Editing a minibinder against an actinomycete single-stranded DNA-binding protein

The target was single-stranded DNA-binding protein from Actinomycetes.

Target sequence: MAGEPVITVVGNLTDDPDIRTTPSGDTVAHFTVASTPRTFDRRSNEWRDSSETLFLRCSAWRQEAEHVAESLTRGTRVIVQGRLRQRTYETRQGEKRTVVECEADEVGPSLRFAGAKVTKESRTSALAGDRFGAAPPAGGAPDRDDGERHAPRESELPF

Starting binder sequence: SEEEFEKEFEAFMKKFVKAAKKAVKEADKNESGEFSEEYVKLLDQFKKDYPEAYDNIDFYYGYLQ

The two are predicted to dock like this:
Amino acid sequence: MAGEPVITVVGNLTDDPDIRTTPSGDTVAHFTVASTPRTFDRRSNEWRDSSETLFLRCSAWRQEAEHVAESLTRGTRVIVQGRLRQRTYETRQGEKRTVVECEADEVGPSLRFAGAKVTKESRTSALAGDRFGAAPPAGGAPDRDDGERHAPRESELPF
Amino acid sequence: SEEEFEKEFEAFMKKFVKAAKKAVKEADKNESGEFSEEYVKLLDQFKKDYPEAYDNIDFYYGYLQ
């Protein structure tokens, strides 16, 4: 297989997005999408809700993170398309655990049961120096990856 | 103590997982996206009492399944 897997998931936000600024000045929003798929039950010949619920942590960056935090709240039904990434960490007890996370490429409200209003980003607000996707700093390259600025430290987890 | 903390967290996580699964199914069925008061209360407690675990909740998704 070539490249990272791309998926589309539809579900509800379990909480309001958590938006933060990294030490390098990048903006990131974290949110969890919960999806309960329906499965076909061949015994009853009916579609039924699965007993399994997918909880998928998603990340959005920079301008998209700002829009996510401003636009979506707990319970909002969303459509997310992104790339799956796997991470391995070690608990304090030495147990290795693997998690799957989604780096969102596209995020939007599902319009199946709700309406939405789209607001165009104002260039005047960007010139006032907010954290939207304003022009990059003059002469500066993006900060280099230090390897740990975005990852949780496994030694700080309760398990 | 650390042992008491871990026991309390595990008991809390079992309650949270049960409430979350129920709330998600109910929100999807009623089409409003509103979560139950029980879930919202537990979510607020999670963030208050276990903020570091909540920040890294994807490491604990085993309790959500």

All structures and changes in binding described here were computed predictions, and none was checked by measurement.

Round 1 applied p.Glu10Asp to the starting binder, the first template. Glu10, in helix 1, had no steady contact with the target. The edit was predicted to be neutral, and the template stayed. Asp10 found no partner either, and shortening an unengaged side chain while keeping its charge probably changed little.

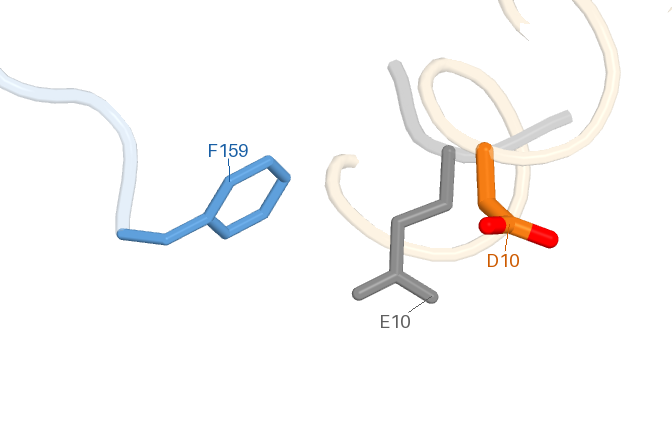
The p.Glu10Asp edit near target Phe159, with the old side chain in gray, the new one in orange and target residues in blue. Each close-up shows one of several predicted models, with close polar atoms joined by dashes; the text goes by what most predictions agree on, which may be fewer bonds.

Round 2 combined p.Glu31Gln and p.Phe59Tyr. The binder's loop residue Glu31 lay against target Phe113, while Phe59 in helix 4 touched target Tyr89, Val99, Pro152 and Leu157 and made a backbone hydrogen bond to Tyr89. The modelled interface improved, and this design became the template. Gln31 still met Phe113, and Tyr59 kept the old contacts except Val99. These contacts did not explain the gain, and neither edit could be credited alone.

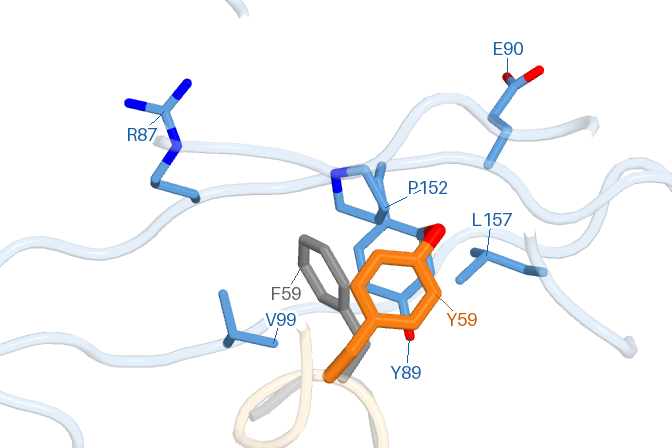
The p.Phe59Tyr edit with target Tyr89, Val99, Pro152 and Leu157.

Round 3 tried p.Asp55Trp in helix 3. Asp55 formed a salt bridge with target Arg20 and a backbone hydrogen bond to Arg57, while sitting near the like charge of Asp18. The variant was a poorer predicted binder and was dropped. Trp55 kept the backbone bond and lay against target Asp18, Arg20 and His30, but this packing apparently could not replace the salt bridge.

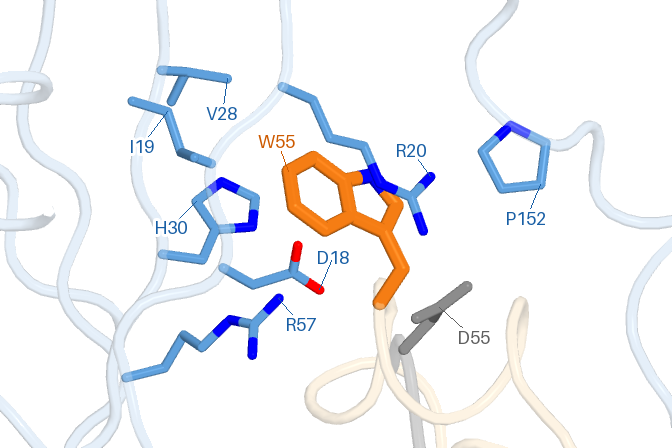
The p.Asp55Trp edit with target Asp18, Arg20, His30 and Arg57.

In round 4, p.Tyr39Asn replaced a helix 2 tyrosine that hydrogen-bonded to the backbone of target Thr14. The result was a predicted loss, leaving the template unchanged. Asn39 made no lasting contact, and the binder shifted on the target. Asparagine can form hydrogen bonds, but it was probably too short to reach this partner.

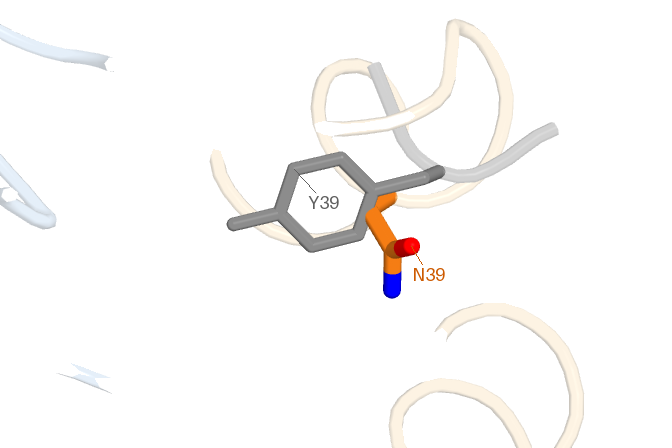
The p.Tyr39Asn edit, with the old binder laid onto the new pose.

Round 5 made p.Tyr63Gln in helix 4, where Tyr63 rested against target Arg97 and Phe159. This edit was expected to hurt and was not kept. Gln63 had no steady partner, and binder Phe5 and Glu6 lost contact with target Pro158 and Phe159, respectively. A flat ring likely suited the arginine and phenylalanine better than a flexible amide did.

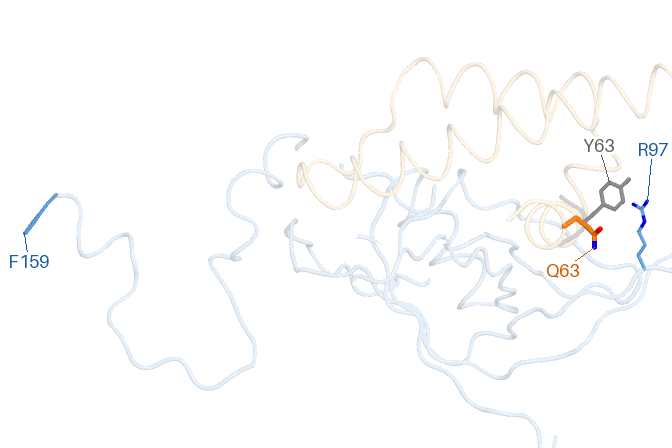
The p.Tyr63Gln edit with target Arg97 and Phe159.

Round 6 paired p.Phe5Tyr with p.Asp55Trp. In the template, Phe5 of helix 1 touched target Pro158, and Asp55 had its salt bridge to target Arg20. The modelled interface deteriorated, so both edits were discarded. Tyr5 met target Arg153, Ser155 and Glu156, hydrogen-bonding to the last, while Trp55 again traded the salt bridge for packing. That trade had been unfavorable alone and plausibly contributed here.

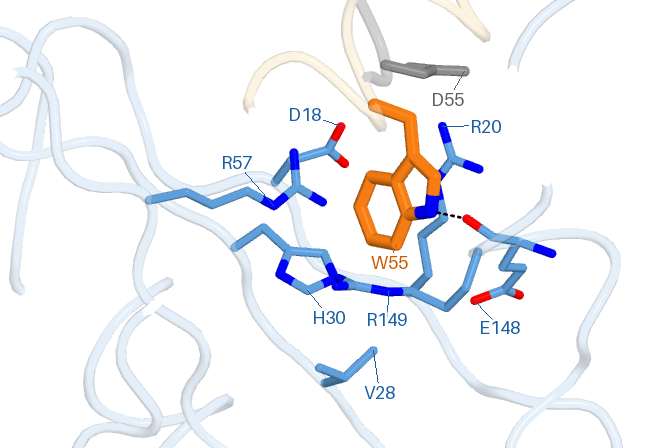
The p.Asp55Trp edit with target Asp18, Arg20, His30, Arg57 and Arg149.

Round 7 brought in p.Glu10Phe and p.Tyr63Met. In this template, binder Glu10 touched target Phe159, and Tyr63 touched both Phe159 and Arg97. The pair was predicted to be deleterious and was set aside. Neither new side chain engaged the target steadily, although both were hydrophobic. Losing the Tyr63 ring may have mattered, as in round 5, but the two edits could not be separated.

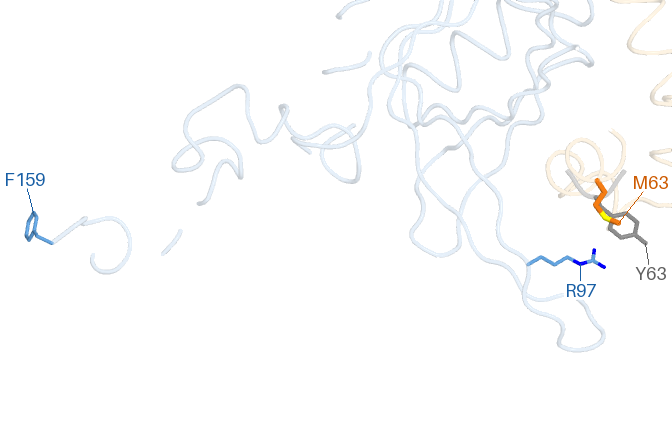
The p.Tyr63Met edit with target Arg97 and Phe159.

Round 8 tested p.Tyr39Ser, at the tyrosine bonded to the backbone of target Thr14. This gave a poorer predicted binder, and the template stood. Ser39 had no stable contact, and the pose moved: binder Gly33 and Phe35 gained backbone bonds to target Arg77 and Gly75, while helix 1 lost contacts with target Ala34 and Thr36. A hydroxyl seemed insufficient without the long ring that positioned it.

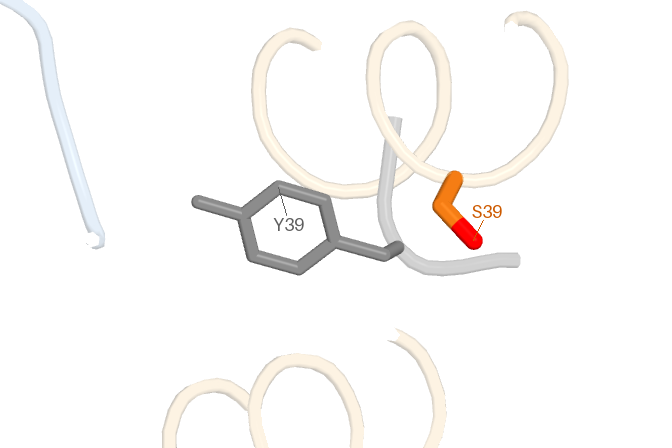
The p.Tyr39Ser edit, with the old binder superimposed on the new pose.

In round 9, p.Gln31Gly removed the loop side chain that leaned on target Phe113. Predicted binding was about the same, and the template kept Gln31. Glycine only grazed Phe113, suggesting that this contact contributed little, although a new salt bridge between binder Asp58 and target Arg149 may have compensated.

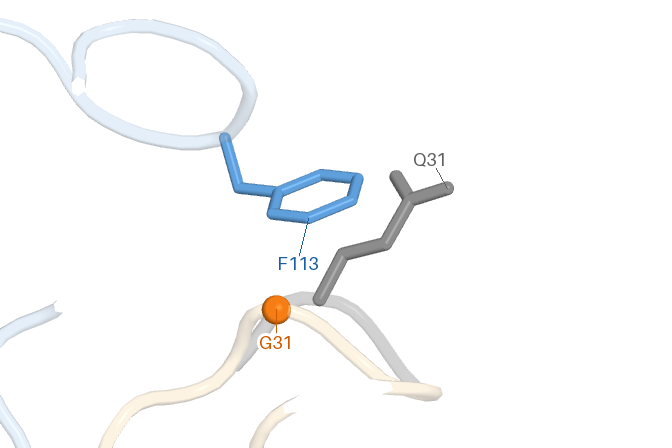
The p.Gln31Gly edit with target Phe113.

Round 10 took p.Phe5Tyr alone, changing the ring that sat against target Pro158. It was a predicted loss and was not carried forward. Tyr5 had no steady contact this time, and binder Tyr59 and Tyr60 came away from target Leu157. In both designs containing it, Tyr5 left Pro158, so the added hydroxyl may have been ill-suited to that nonpolar contact.

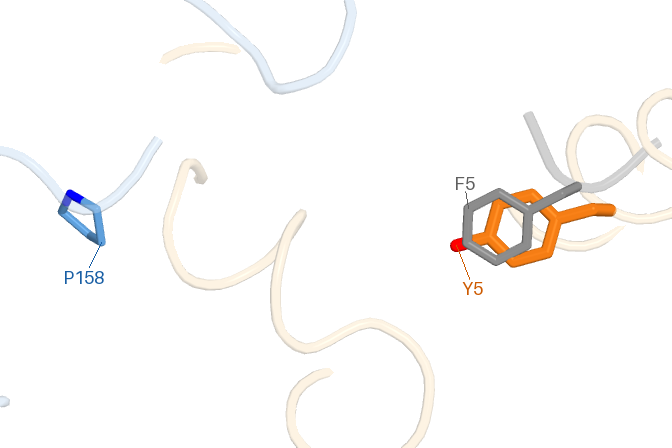
The p.Phe5Tyr edit with target Pro158.

Round 11 introduced p.Ile57Tyr in helix 4, where Ile57 only brushed target Thr32 and Arg57. The variant was a better predicted binder and became the template. Binder Tyr57 settled against target Arg57 and Val99. The pose shifted, with binder Asp58 gaining a salt bridge to target Arg87 plus packing and a backbone hydrogen bond to Tyr89, while binder Phe5 left target Pro158. The larger ring probably filled space that isoleucine could not, offering a broad face to the arginine and valine.

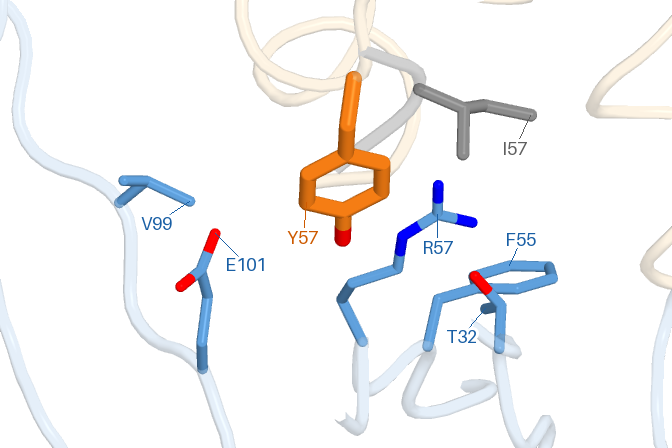
The p.Ile57Tyr edit with target Thr32, Phe55, Arg57 and Val99.

Round 12 made p.Gly33Gln in the loop after helix 1. Gly33 had only glancing contact with target Asn12, Arg74 and Gly75. The edit was expected to help and joined the template. Gln33 lay along target Thr76 and Arg77 and hydrogen-bonded to the Arg77 backbone. The likely benefit was a side chain covering surface that glycine had left unused.

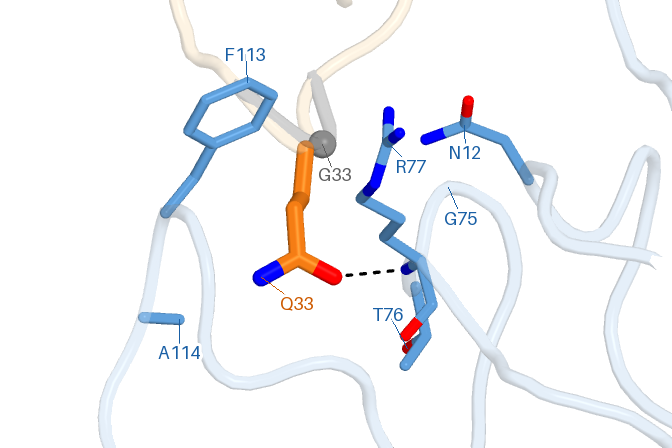
The p.Gly33Gln edit with target Asn12, Gly75, Thr76 and Arg77.

Round 13 combined p.Glu2Tyr and p.Gln33Ile. Glu2 in helix 1 scarcely reached target Arg92, and Gln33 held its contacts with target Thr76 and Arg77. Together the edits were predicted to be neutral, and neither was adopted. Tyr2 had no steady partner, while Ile33 touched target Thr76 and Ala114 without the hydrogen bond. Packing at position 33 may thus have mattered more than that bond, though the accompanying edit left this uncertain.

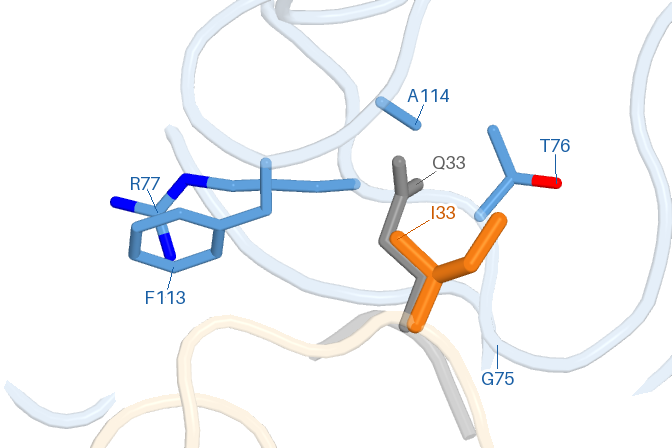
The p.Gln33Ile edit with target Thr76, Arg77 and Ala114.

Round 14 tried p.Tyr39Ala, again at the hydrogen bond to the backbone of target Thr14. The predicted loss was large, and the template was retained. The binder could not be placed on the target with confidence, so no new contacts could be read. Like asparagine and serine, alanine lacked tyrosine's reach and bulk, which probably helped hold the pose.

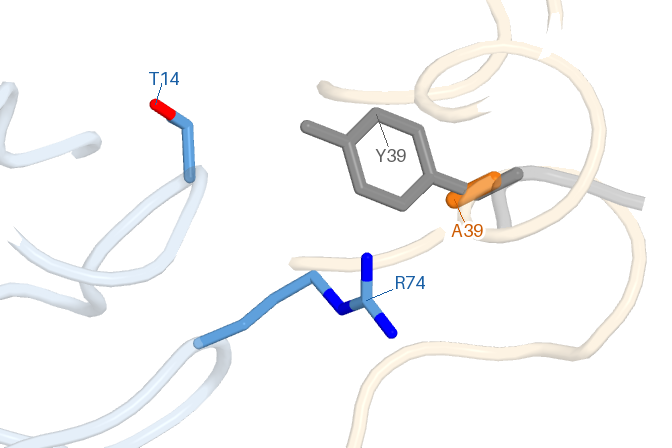
The p.Tyr39Ala edit with target Thr14 and Arg74.

Round 15 joined p.Lys21Leu with p.Tyr61Val. Lys21 in helix 1 touched target Thr53 and Phe55, while Tyr61 in helix 4 touched target Val99 and hydrogen-bonded to the backbone of Val100. Predicted binding held roughly level, and the template stayed. In a shifted pose, both Leu21 and Val61 met target Phe55. This hydrophobic packing may have offset the lost contacts.

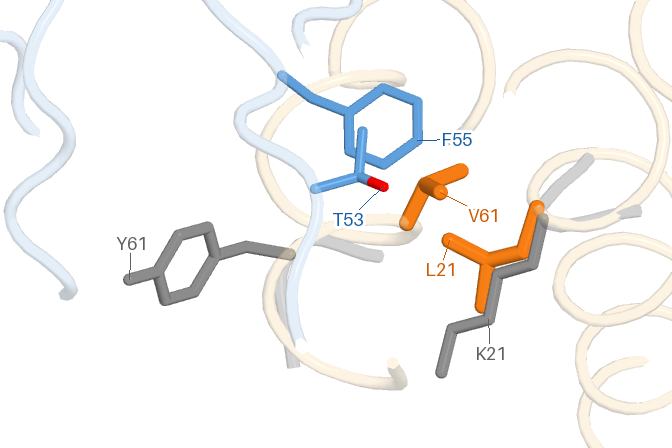
The p.Tyr61Val and p.Lys21Leu edits with target Thr53 and Phe55, the old binder laid onto the new pose.

Round 16 tested p.Val24Ile and p.Tyr61His. Val24 in helix 1 sat against target Ala34, and Tyr61 engaged target Val99 and Val100. There was no clear predicted gain or loss, so the edits were not kept. Ile24 still met Ala34, and His61 kept Val99 while hydrogen-bonding to target Tyr89. Each replacement seemed to preserve the essential chemistry of its predecessor.

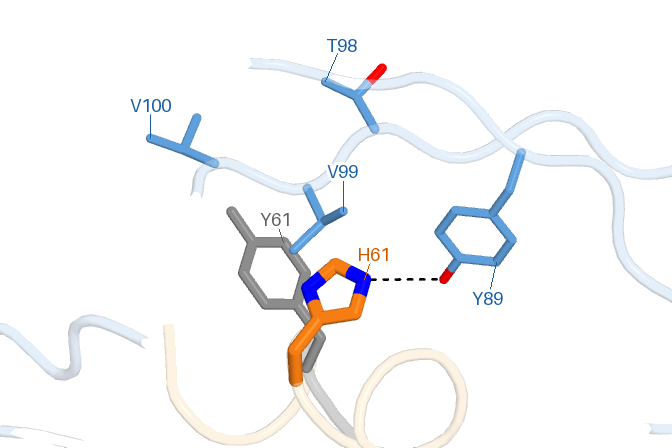
The p.Tyr61His edit with target Tyr89, Thr98, Val99 and Val100.

In round 17, p.Lys47Arg changed the helix 2 lysine that formed a salt bridge with target Asp15. The edit was predicted to be deleterious and was left out. Despite its positive charge, Arg47 made no steady contact, and binder Tyr57 lost touch with target Val99. The bulkier guanidinium group perhaps did not fit the geometry that lysine satisfied.

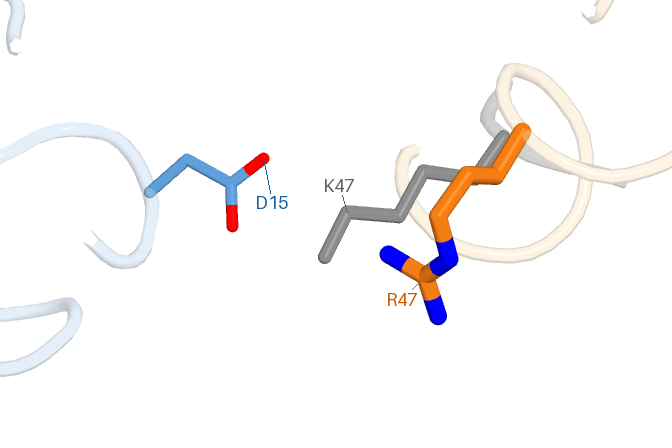
The p.Lys47Arg edit with target Asp15.

The best design overall was the template from round 12, carrying p.Glu31Gln, p.Gly33Gln, p.Ile57Tyr and p.Phe59Tyr. It was a far better predicted binder than the start, and its interface was modelled with confidence.

Final binder sequence: SEEEFEKEFEAFMKKFVKAAKKAVKEADKNQSQEFSEEYVKLLDQFKKDYPEAYDNYDYYYGYLQ

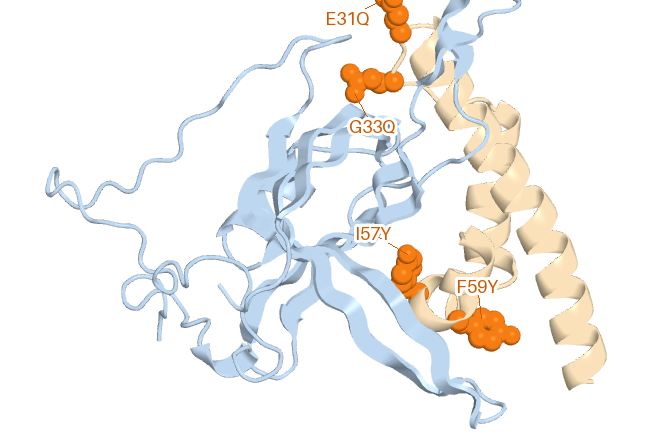
The whole final complex, with the target in pale blue, the binder in pale orange and side chains that differ from the start as orange spheres.

Against this target, the predictions favored keeping three polar anchors on the binder: Tyr39 reaching the backbone of target Thr14, Lys47 pairing with target Asp15, and Asp55 pairing with target Arg20. They also favored filling underused positions, with tyrosine at 57 against target Arg57 and Val99, and glutamine, or possibly isoleucine, at 33 against target Thr76. Around these, binder Ala20, Lys21 and Leu64 covered target Phe55, binder Phe35 lay between target residues 12–14 and 74–75, and binder Asp28 and Asp58 paired with target Arg77 and Arg87, though none of those positions was edited alone.

Binder position 31 tolerated glycine, and positions 21, 24 and 61 accepted, in paired edits, side chains that maintained packing. The predictions disfavored short residues at 39, tryptophan at 55 and even arginine at 47. In the earlier pose they also disfavored tyrosine at 5 and loss of the ring at 63. Overall, they favored side chains with the reach and shape to meet a particular partner, and chemical resemblance alone was no guarantee of that.